Interviewer: The target is a putative regulator of Ras-like GTPase activity from Geobacteraceae, in the Roadblock/LC7/MglB family. Its sequence is: MSFKATLKELVESTTGAIGASIMGYDGIPIDDYLSDSADFDVQLLVVEYANLMKEVRQTIEVLKTGAMEELSVTTVKVKVLVRTVNDEFFLLLLLAPDGNSGKGRYLLRQEAPRISELLT

The starting binder is a nanobody: QVQLQESGGGLVQAGGSLRLSCAASGTILSLFVTGWYRQAPGKERELVASIISDRRIRYADSVKGRFTISRDNAKNTVYLQMNSLKPEDTAVYYCAVKALSPGRPRGVITYWGQGTQVTVSS

The predicted pose of the binder on its target:
């Protein structure tokens, strides 16, 4: 399966998922997939979250608590789930407010090691 | 069925250049991680260059600035331009396509070409 096919399956397997991306900390995606139901600037969101991920990683590095594994942000309009792939890339899954974040988090945990292996 | 066919290997003097080609059938290269690997006698196979996506290309440190990977989507072909060749570049060069298996749990599937010999004489 291609990156886009994998991201599409991740979105379609998670109730309420809007989109997914394999993203670098530099804000440049390897690939992404958006469902037809997206109604806001997902590209801006993904870029801003790449900047946020850089800052979170810096904080963790200062605190010396080990490598970052995941981040979750829930707002009134969206849920954002992030899972680290390696020191260069992460997975991002975007959900509607009533989306199944539990399944989304589980699927990200399953996919991230395989995507990391694909990239080495 | 995925088939990868390499060409362009041979014998060249140090400082010379070669261009490797890999024509693919049974898949569309632009949808996958595509690249070149090499294996010298007695060594493990190692990455030389890969196209991860249209905007992401990766090189081994030992070839940066000398080798260039590119892809022609219309010909479904990936290339490796090798300049300033050194005797240390002597190896069998393999074209590879990497994909995720369908279903869960997923695995990584690598499709390999047959390899082409590159020999750099001093």
């Amino acid at each position: 399966m291609s990156f886009k096919a994998t991201l599409k399956e991740l979105v379609e397997s998670t109730t309420g998922a809007i989109g997914a991306s394999i993203m670098g900390y530099d804000g440049i995606p390897i690939d992404d997939y958006l469902s037809d139901s997206a109604d806001f600037d997902v590209q801006l969101l993904v870029v801003e979250y790449a900047n946020l991920m850089k800052e979170v990683r810096q904080t963790i590095e200062v605190l010396k608590t080990g490598a970052m594994e995941e981040l979750s942000v829930t707002t009134v309009k969206v849920k954002v789930l992030v899972r680290t792939v390696n020191d260069e890339f992460f997975l991002l899954l975007l959900l509607a407010p009533d989306g199944n974040s539990g399944k989304g988090r589980y699927l990200l945990r399953q996919e991230a090691p395989r995507i990391s292996e694909l990239l080495t | 069925q995925v088939q990868l066919q390499e060409s362009g290997g041979g014998l060249v003097q140090a400082g010379g250049s070669l261009r490797l080609s890999c024509a693919a059938s049974g898949t569309i290269l632009s949808l996958f991680v595509t690249g070149w690997y090499r294996q010298a006698p007695g060594k493990e196979r190692e990455l030389v260059a890969s196209i991860i996506s249209d905007r992401r290309i990766r090189y081994a440190d030992s070839v940066k600035g000398r080798f260039t990977i590119s892809r022609d989507n219309a010909k479904n072909t990936v290339y490796l331009q090798m300049n300033s060749l050194k005797p240390e570049d002597t190896a069998v060069y393999y074209c590879a396509v990497k994909a995720l298996s369908p279903g869960r749990p997923r695995g990584v599937i690598t499709y390999w070409g047959q390899g082409t010999q590159v020999t750099v004489s001093s």

How does it sit?

Designer: All three of its CDR loops meet the target. Numbering each chain sequentially, binder F32 and V33 in CDR1 lie against the target's first few residues and L118. In CDR2, I52 rests on target F3, I30 and L119, while R56 forms a salt bridge with target D26. CDR3 places L100 against target T6, R114 and L118, and pairs R104 and R106 with target E9 and E111. Every structure here, like every gain, loss or tie, is a computational estimate rather than a measurement.

Interviewer: Rate F32G as a change to the nanobody's binding.

Designer: Beneficial, the prediction says. The phenylalanine lies against target M1 and S2, whereas glycine only grazes target F3. Binder V33, P102 and R106 also each give up a contact, so the contacts don't explain the gain. Perhaps the ring crowds the start of the target chain, or the loop benefits from glycine's flexibility. F32G enters the parent sequence, the best design so far, against which each new trial is judged.

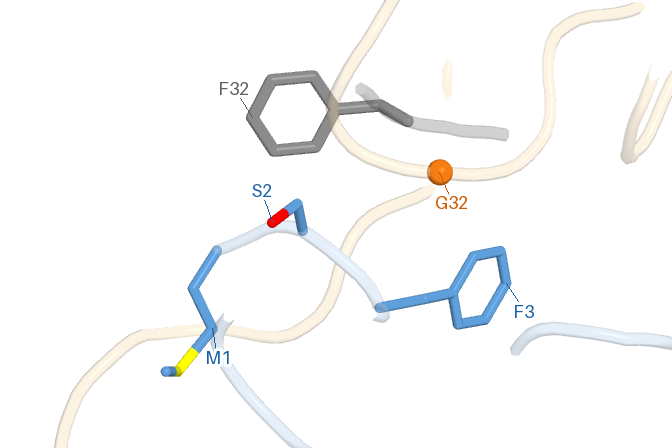
Binder edit F32G beside target M1, S2 and F3, with the old side chain gray, the new one orange and target residues blue. Only one of the repeated predictions is pictured each time, with dashes for its possible hydrogen bonds; the text counts only contacts that most of the models share.

Interviewer: Evaluate L31D, V33T, R58K and L100F together: better binder, worse binder, or equivalent?

Designer: A better binder, as modelled. In CDR1, D31 keeps leucine's contact with target M1, hydrogen-bonds to its backbone and reaches S2. T33 turns a nonpolar contact with target L118 into a backbone hydrogen bond. In CDR2, K58 trades arginine's bond to the target L119 backbone for a salt bridge with E88. F100 stays on target L118 but loses leucine's contacts with M1, T6 and R114. The new polar pairings plausibly help, though no single edit can take the credit. All four are carried forward.

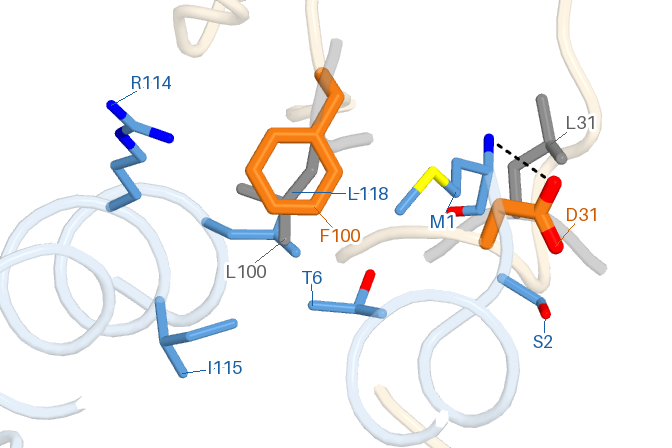
Binder edits L100F and L31D with target M1, S2, T6, R114, I115 and L118.

Interviewer: Does I52L help or hurt?

Designer: It is predicted to hurt badly. Binder I52 nestles among target F3, I30, F89 and L119, and with leucine the nanobody has no reliable placement. The two side chains are equally large and similarly greasy but branch at different carbons, so this patch seems to care about shape. I52 stays.

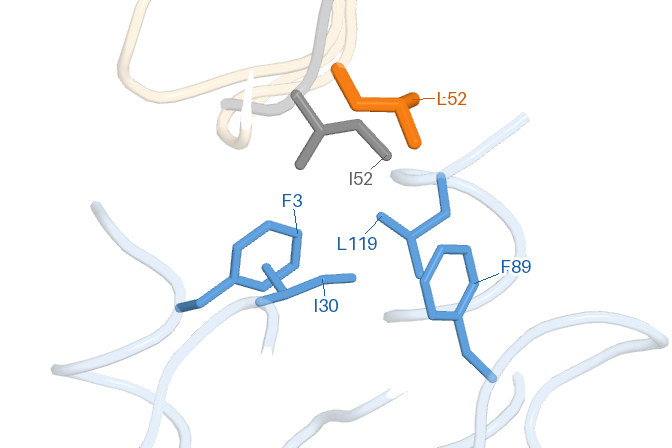
Binder edit I52L among target F3, I30, F89 and L119.

Interviewer: Is the effect of A99G with F100L on affinity positive, negative, or null?

Designer: Strongly negative, by prediction. Position 99 only skims the target either way. L100 keeps the contact with target L118, and its backbone bonds to S2. Binder D31 and K98 gain hydrogen bonds too, but I52 comes off target F89 and R106 off M1. Losing the ring or loosening CDR3 with glycine could be responsible, and neither edit is kept.

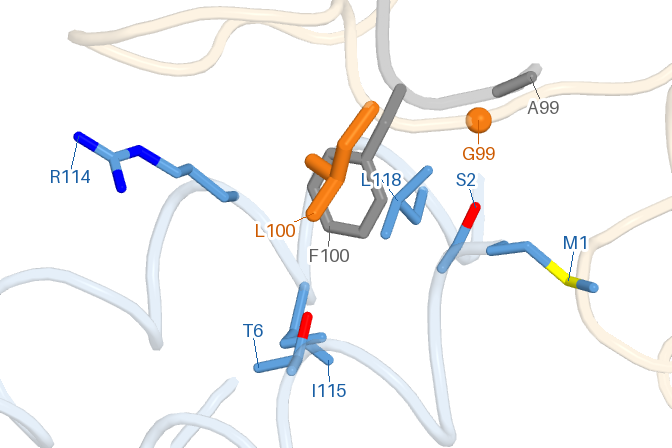
Binder edits F100L and A99G with target M1, S2, T6, R114, I115 and L118.

Interviewer: Is it true that F100M would leave binding unaffected?

Designer: No, computed binding drops sharply. Methionine leaves target L118 for S2 and R114, and again binder I52 loses target F89 and R106 loses M1, despite new hydrogen bonds. Since this edit stands alone, it suggests that a flexible chain cannot stand in for the flat ring. The parent sequence keeps F100.

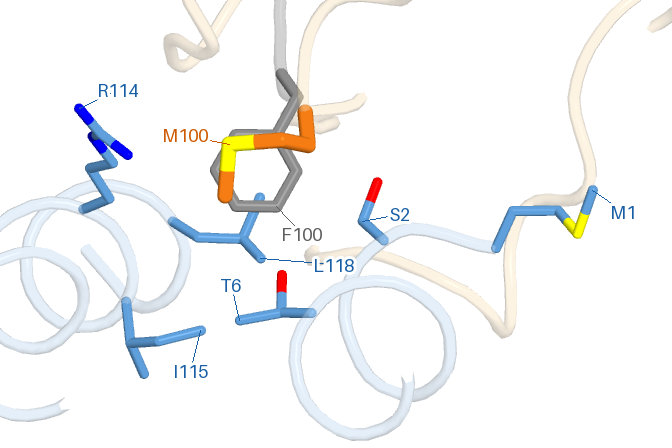
Binder edit F100M with target M1, S2, T6, R114, I115 and L118.

Interviewer: How would you rate F100Y?

Designer: Neutral, most likely, going by the prediction. Tyrosine retains target L118, extends to M1, T6 and R114, and hydrogen-bonds to E111, while binder K98 slips off L118. The extra contacts bring no net gain, which fits the idea that the aromatic ring is what counts. F100 remains.

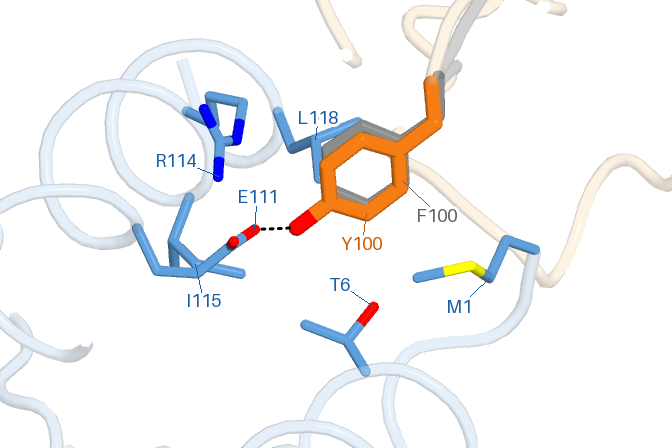
Binder edit F100Y with target M1, T6, E111, R114, I115 and L118.

Interviewer: Do R55S and R56F together make a better, worse or equivalent binder?

Designer: A better one, in the prediction. In CDR2, S55 only brushes target I28, where arginine lay against it. Position 56 gives up its salt bridge with target D26 and its bond to the I28 backbone, but the phenylalanine keeps I28 and F89 and adds I30. Covering this hydrophobic surface may be worth more than an exposed charge pair, though the two edits aren't separated. Both join the parent sequence.

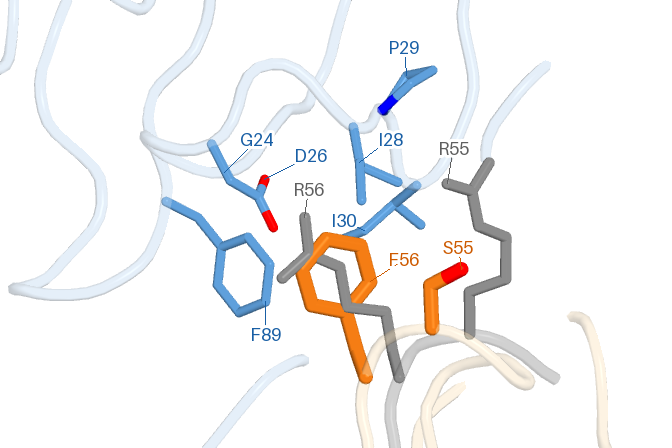
Binder edits R56F and R55S with target G24, D26, I28, P29, I30 and F89.

Interviewer: Does combining I52W, F56V, A99I and V108N help or hurt?

Designer: It hurts greatly in the model, which finds no trustworthy pose. Tryptophan may overfill the space around binder I52, valine offers less to cover target I28, I30 and F89, and isoleucine adds bulk near target L118. Asparagine puts a polar group where binder V108 lies on target R114, E117 and L118. Any could be the cause, and all are dropped.

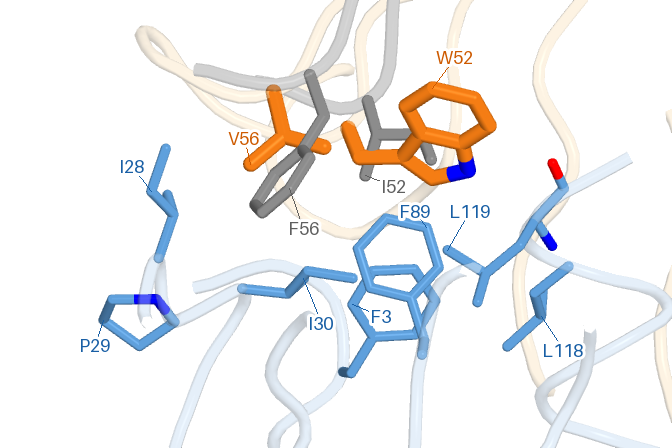
Binder edits I52W and F56V with target F3, I28, P29, I30, F89, L118 and L119.

Interviewer: Is the effect of S30R on affinity positive, negative, or null?

Designer: The computed effect is heavily negative. This CDR1 position makes only glancing contact with target F3 as either serine or arginine, so the contacts offer no explanation. The binder keeps S30.

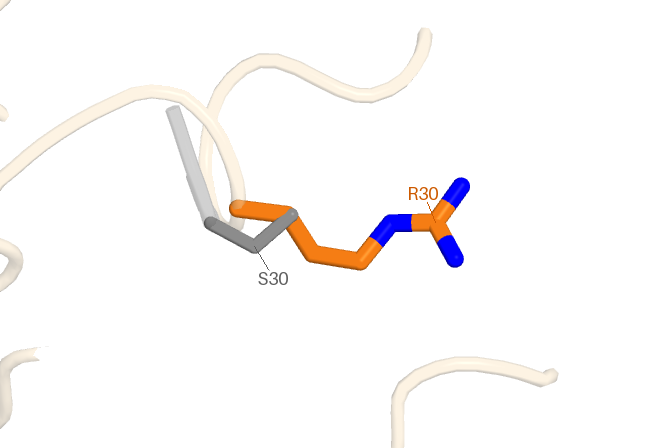
Binder edit S30R, with no target residue close enough to be drawn.

Interviewer: Would G32L with S55V leave binding unaffected?

Designer: No, predicted binding falls steeply, and the pose becomes uncertain. Binder G32 just skirts target F3 and L118, as S55 does target I28. Leucine restores bulk where removing phenylalanine was favorable, making it a reasonable suspect, but valine isn't cleared. The parent sequence is unchanged.

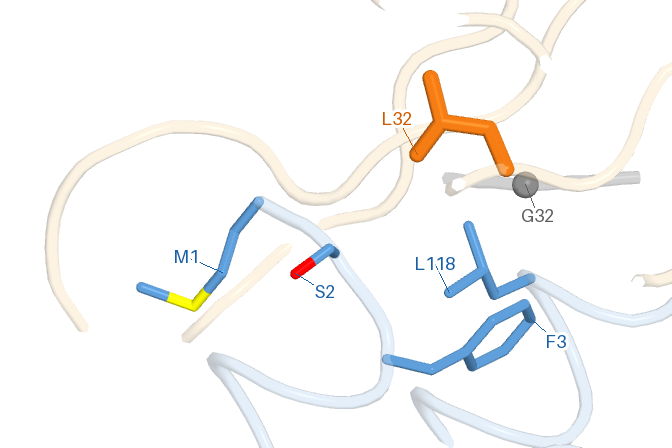
Binder edit G32L beside target M1, S2, F3 and L118.

Interviewer: Rate K58T combined with F100I.

Designer: Very harmful, by the estimate, with no dependable pose. Threonine cannot replace binder K58's salt bridge to target E88. Isoleucine removes the ring that, in the current parent sequence, rests on target T6, R114 and L118. Either loss might suffice, and neither edit is retained.

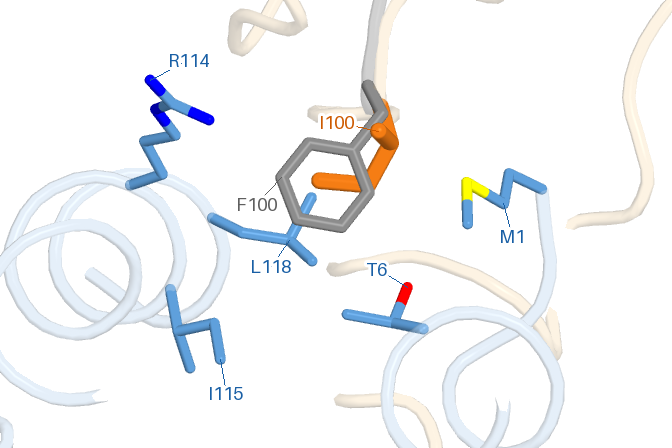
Binder edit F100I, laid onto the earlier design's pose, with target M1, T6, R114, I115 and L118.

Interviewer: Evaluate F56L, K98L, R106I and V108N: better, worse, or equivalent?

Designer: A far worse binder, as computed, and one that can't be placed with confidence. The binder loses its ring over target I28, I30 and F89, the lysine that lies along target L118 and bonds to the T120 backbone, and the arginine that touches target M1 and pairs with E9. Its V108 contact also turns polar. The blame can't be divided, and the set is discarded.

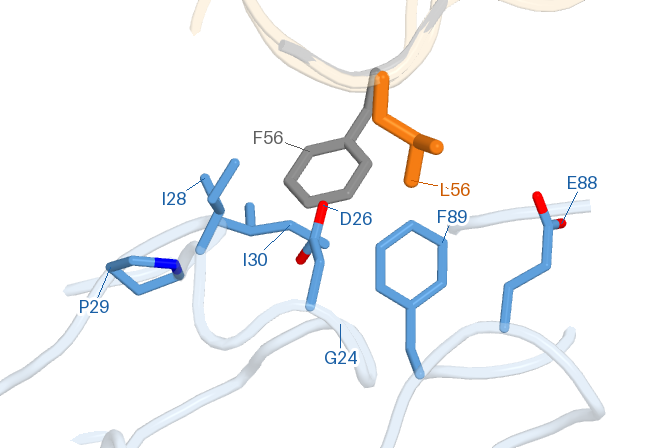
Binder edit F56L, laid onto the earlier design's pose, with target G24, D26, I28, P29, I30, E88 and F89.

Interviewer: Do S30I, I52E, A99L and V108W together help or hurt?

Designer: They are expected to hurt severely, and no convincing complex emerges. Glutamate would put a charge among target F3, I30, F89 and L119, which is usually costly. The other edits enlarge binder side chains near target F3 or the helix carrying L118, and may crowd them. None is isolated, and none is kept.

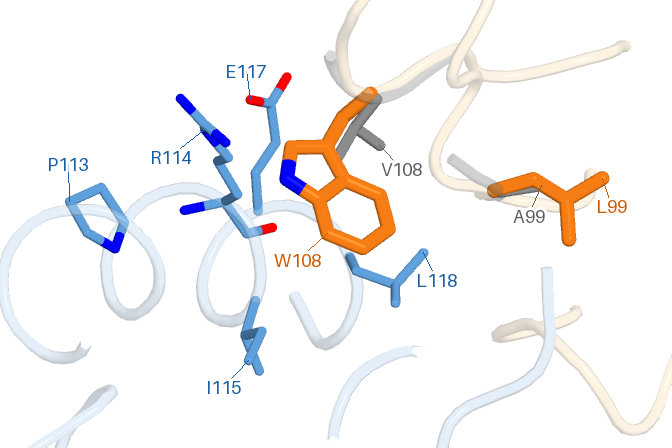
Binder edits V108W and A99L, laid onto the earlier design's pose, with target P113, R114, I115, E117 and L118.

Interviewer: Is the effect of T34M plus F56Y positive, negative, or null?

Designer: Negative for predicted affinity. Binder position 34 has no lasting contact with the target before or after. Y56 keeps the ring's contacts with target I28, I30 and F89, and adds hydrogen bonds to D26 and the backbones of G24 and I28. Those contacts don't account for a loss. The parent sequence stands.

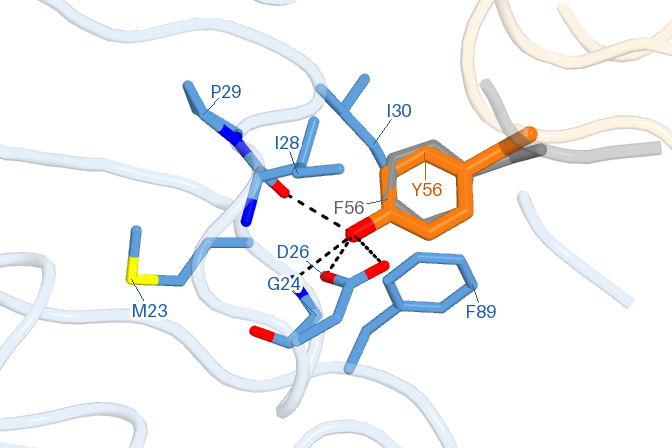
Binder edit F56Y, from the variant that also carries T34M, with target M23, G24, D26, I28, P29, I30 and F89.

Interviewer: Is it true that F56Y alone would leave binding unaffected?

Designer: Yes, predicted binding is essentially unchanged. Tyrosine makes the same added hydrogen bonds, which perhaps only repay the cost of taking its hydroxyl out of water. That points to T34M in the previous trial, possibly acting through the nanobody's own structure. F56 stays.

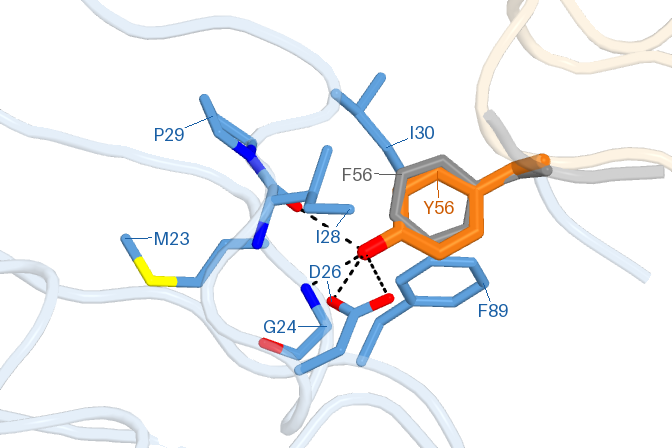
Binder edit F56Y on its own, with target M23, G24, D26, I28, P29, I30 and F89.

Interviewer: Rate the combination of K58N, F100D, R106I and V108M.

Designer: Highly harmful, according to the model, which settles on no clear pose. The binder loses the positive charges that pair with target E88 and E9, swaps its ring on target L118 for a small acid, and lengthens the side chain beside target E117. Several of these could contribute, and all are left behind.

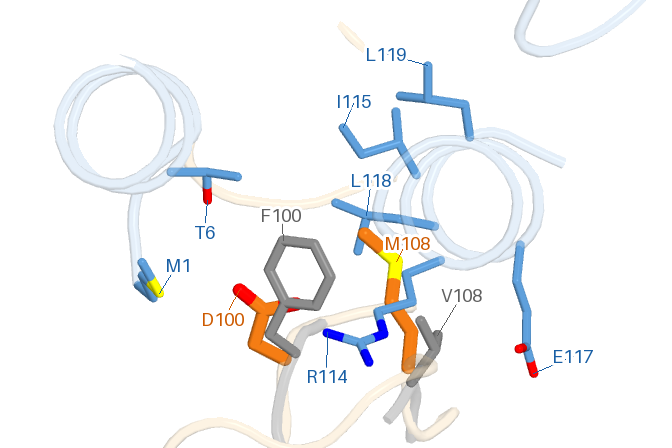
Binder edits F100D and V108M, laid onto the earlier design's pose, with target M1, T6, R114, I115, E117, L118 and L119.

Interviewer: Does D31L with P105S give a better, worse or equivalent binder?

Designer: A much worse one, by prediction. L31 holds target S2 but loses M1, and position 105 loses its faint contact with target R114. Binder R104 drops its salt bridge to target E9, while R106 leaves target M1 and moves against the like-charged R114. Removing proline may let CDR3 rearrange, but the aspartate could matter too. Neither edit is adopted.

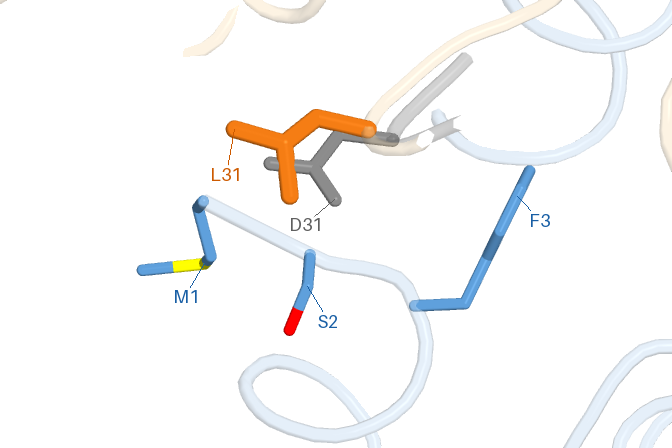
Binder edit D31L with target M1, S2 and F3.

Interviewer: Which design comes out best overall?

Designer: The one carrying L31D, F32G, V33T, R55S, R56F, R58K and L100F. It is predicted to bind far better than the start, with a confidently modelled interface. Its sequence is: QVQLQESGGGLVQAGGSLRLSCAASGTILSDGTTGWYRQAPGKERELVASIISDSFIKYADSVKGRFTISRDNAKNTVYLQMNSLKPEDTAVYYCAVKAFSPGRPRGVITYWGQGTQVTVSS

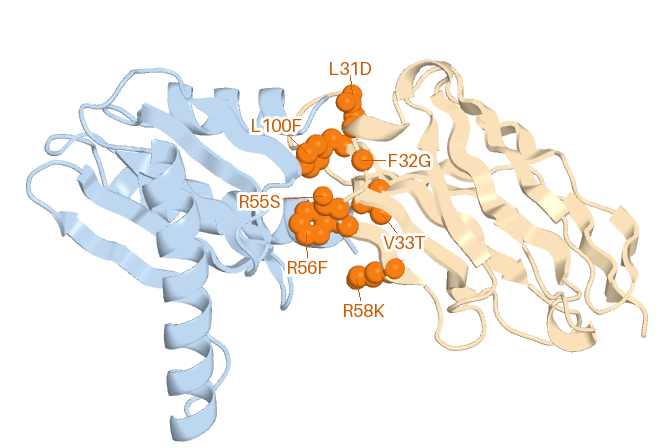
The whole final complex, with the target pale blue, the binder pale orange and side chains that differ from the start as orange spheres.

Interviewer: What does this target want from a binder?

Designer: The predictions favor well-fitted hydrophobic contacts edged with polar ones. Binder position 52 suits isoleucine, against target F3, I30, F89 and L119. Aromatic rings suit position 56, over target I28, I30 and F89, and position 100, on target L118. Tyrosine does about as well as phenylalanine at either. Glycine is preferred to phenylalanine at binder position 32.

Around these, the best design has D31 at the start of the target chain, T33 and K98 bonding to the target backbone, K58 paired with target E88, R104 and R106 paired with target E9, and V108 on the helix carrying target L118. These are changed only in groups, if at all, so their individual worth is less certain.

The predictions argue against reshaping binder position 52, removing the ring at 100, putting arginine at 30 and, probably, putting methionine at 34. They also give no reason to chase extra hydrogen bonds at the expense of hydrophobic fit.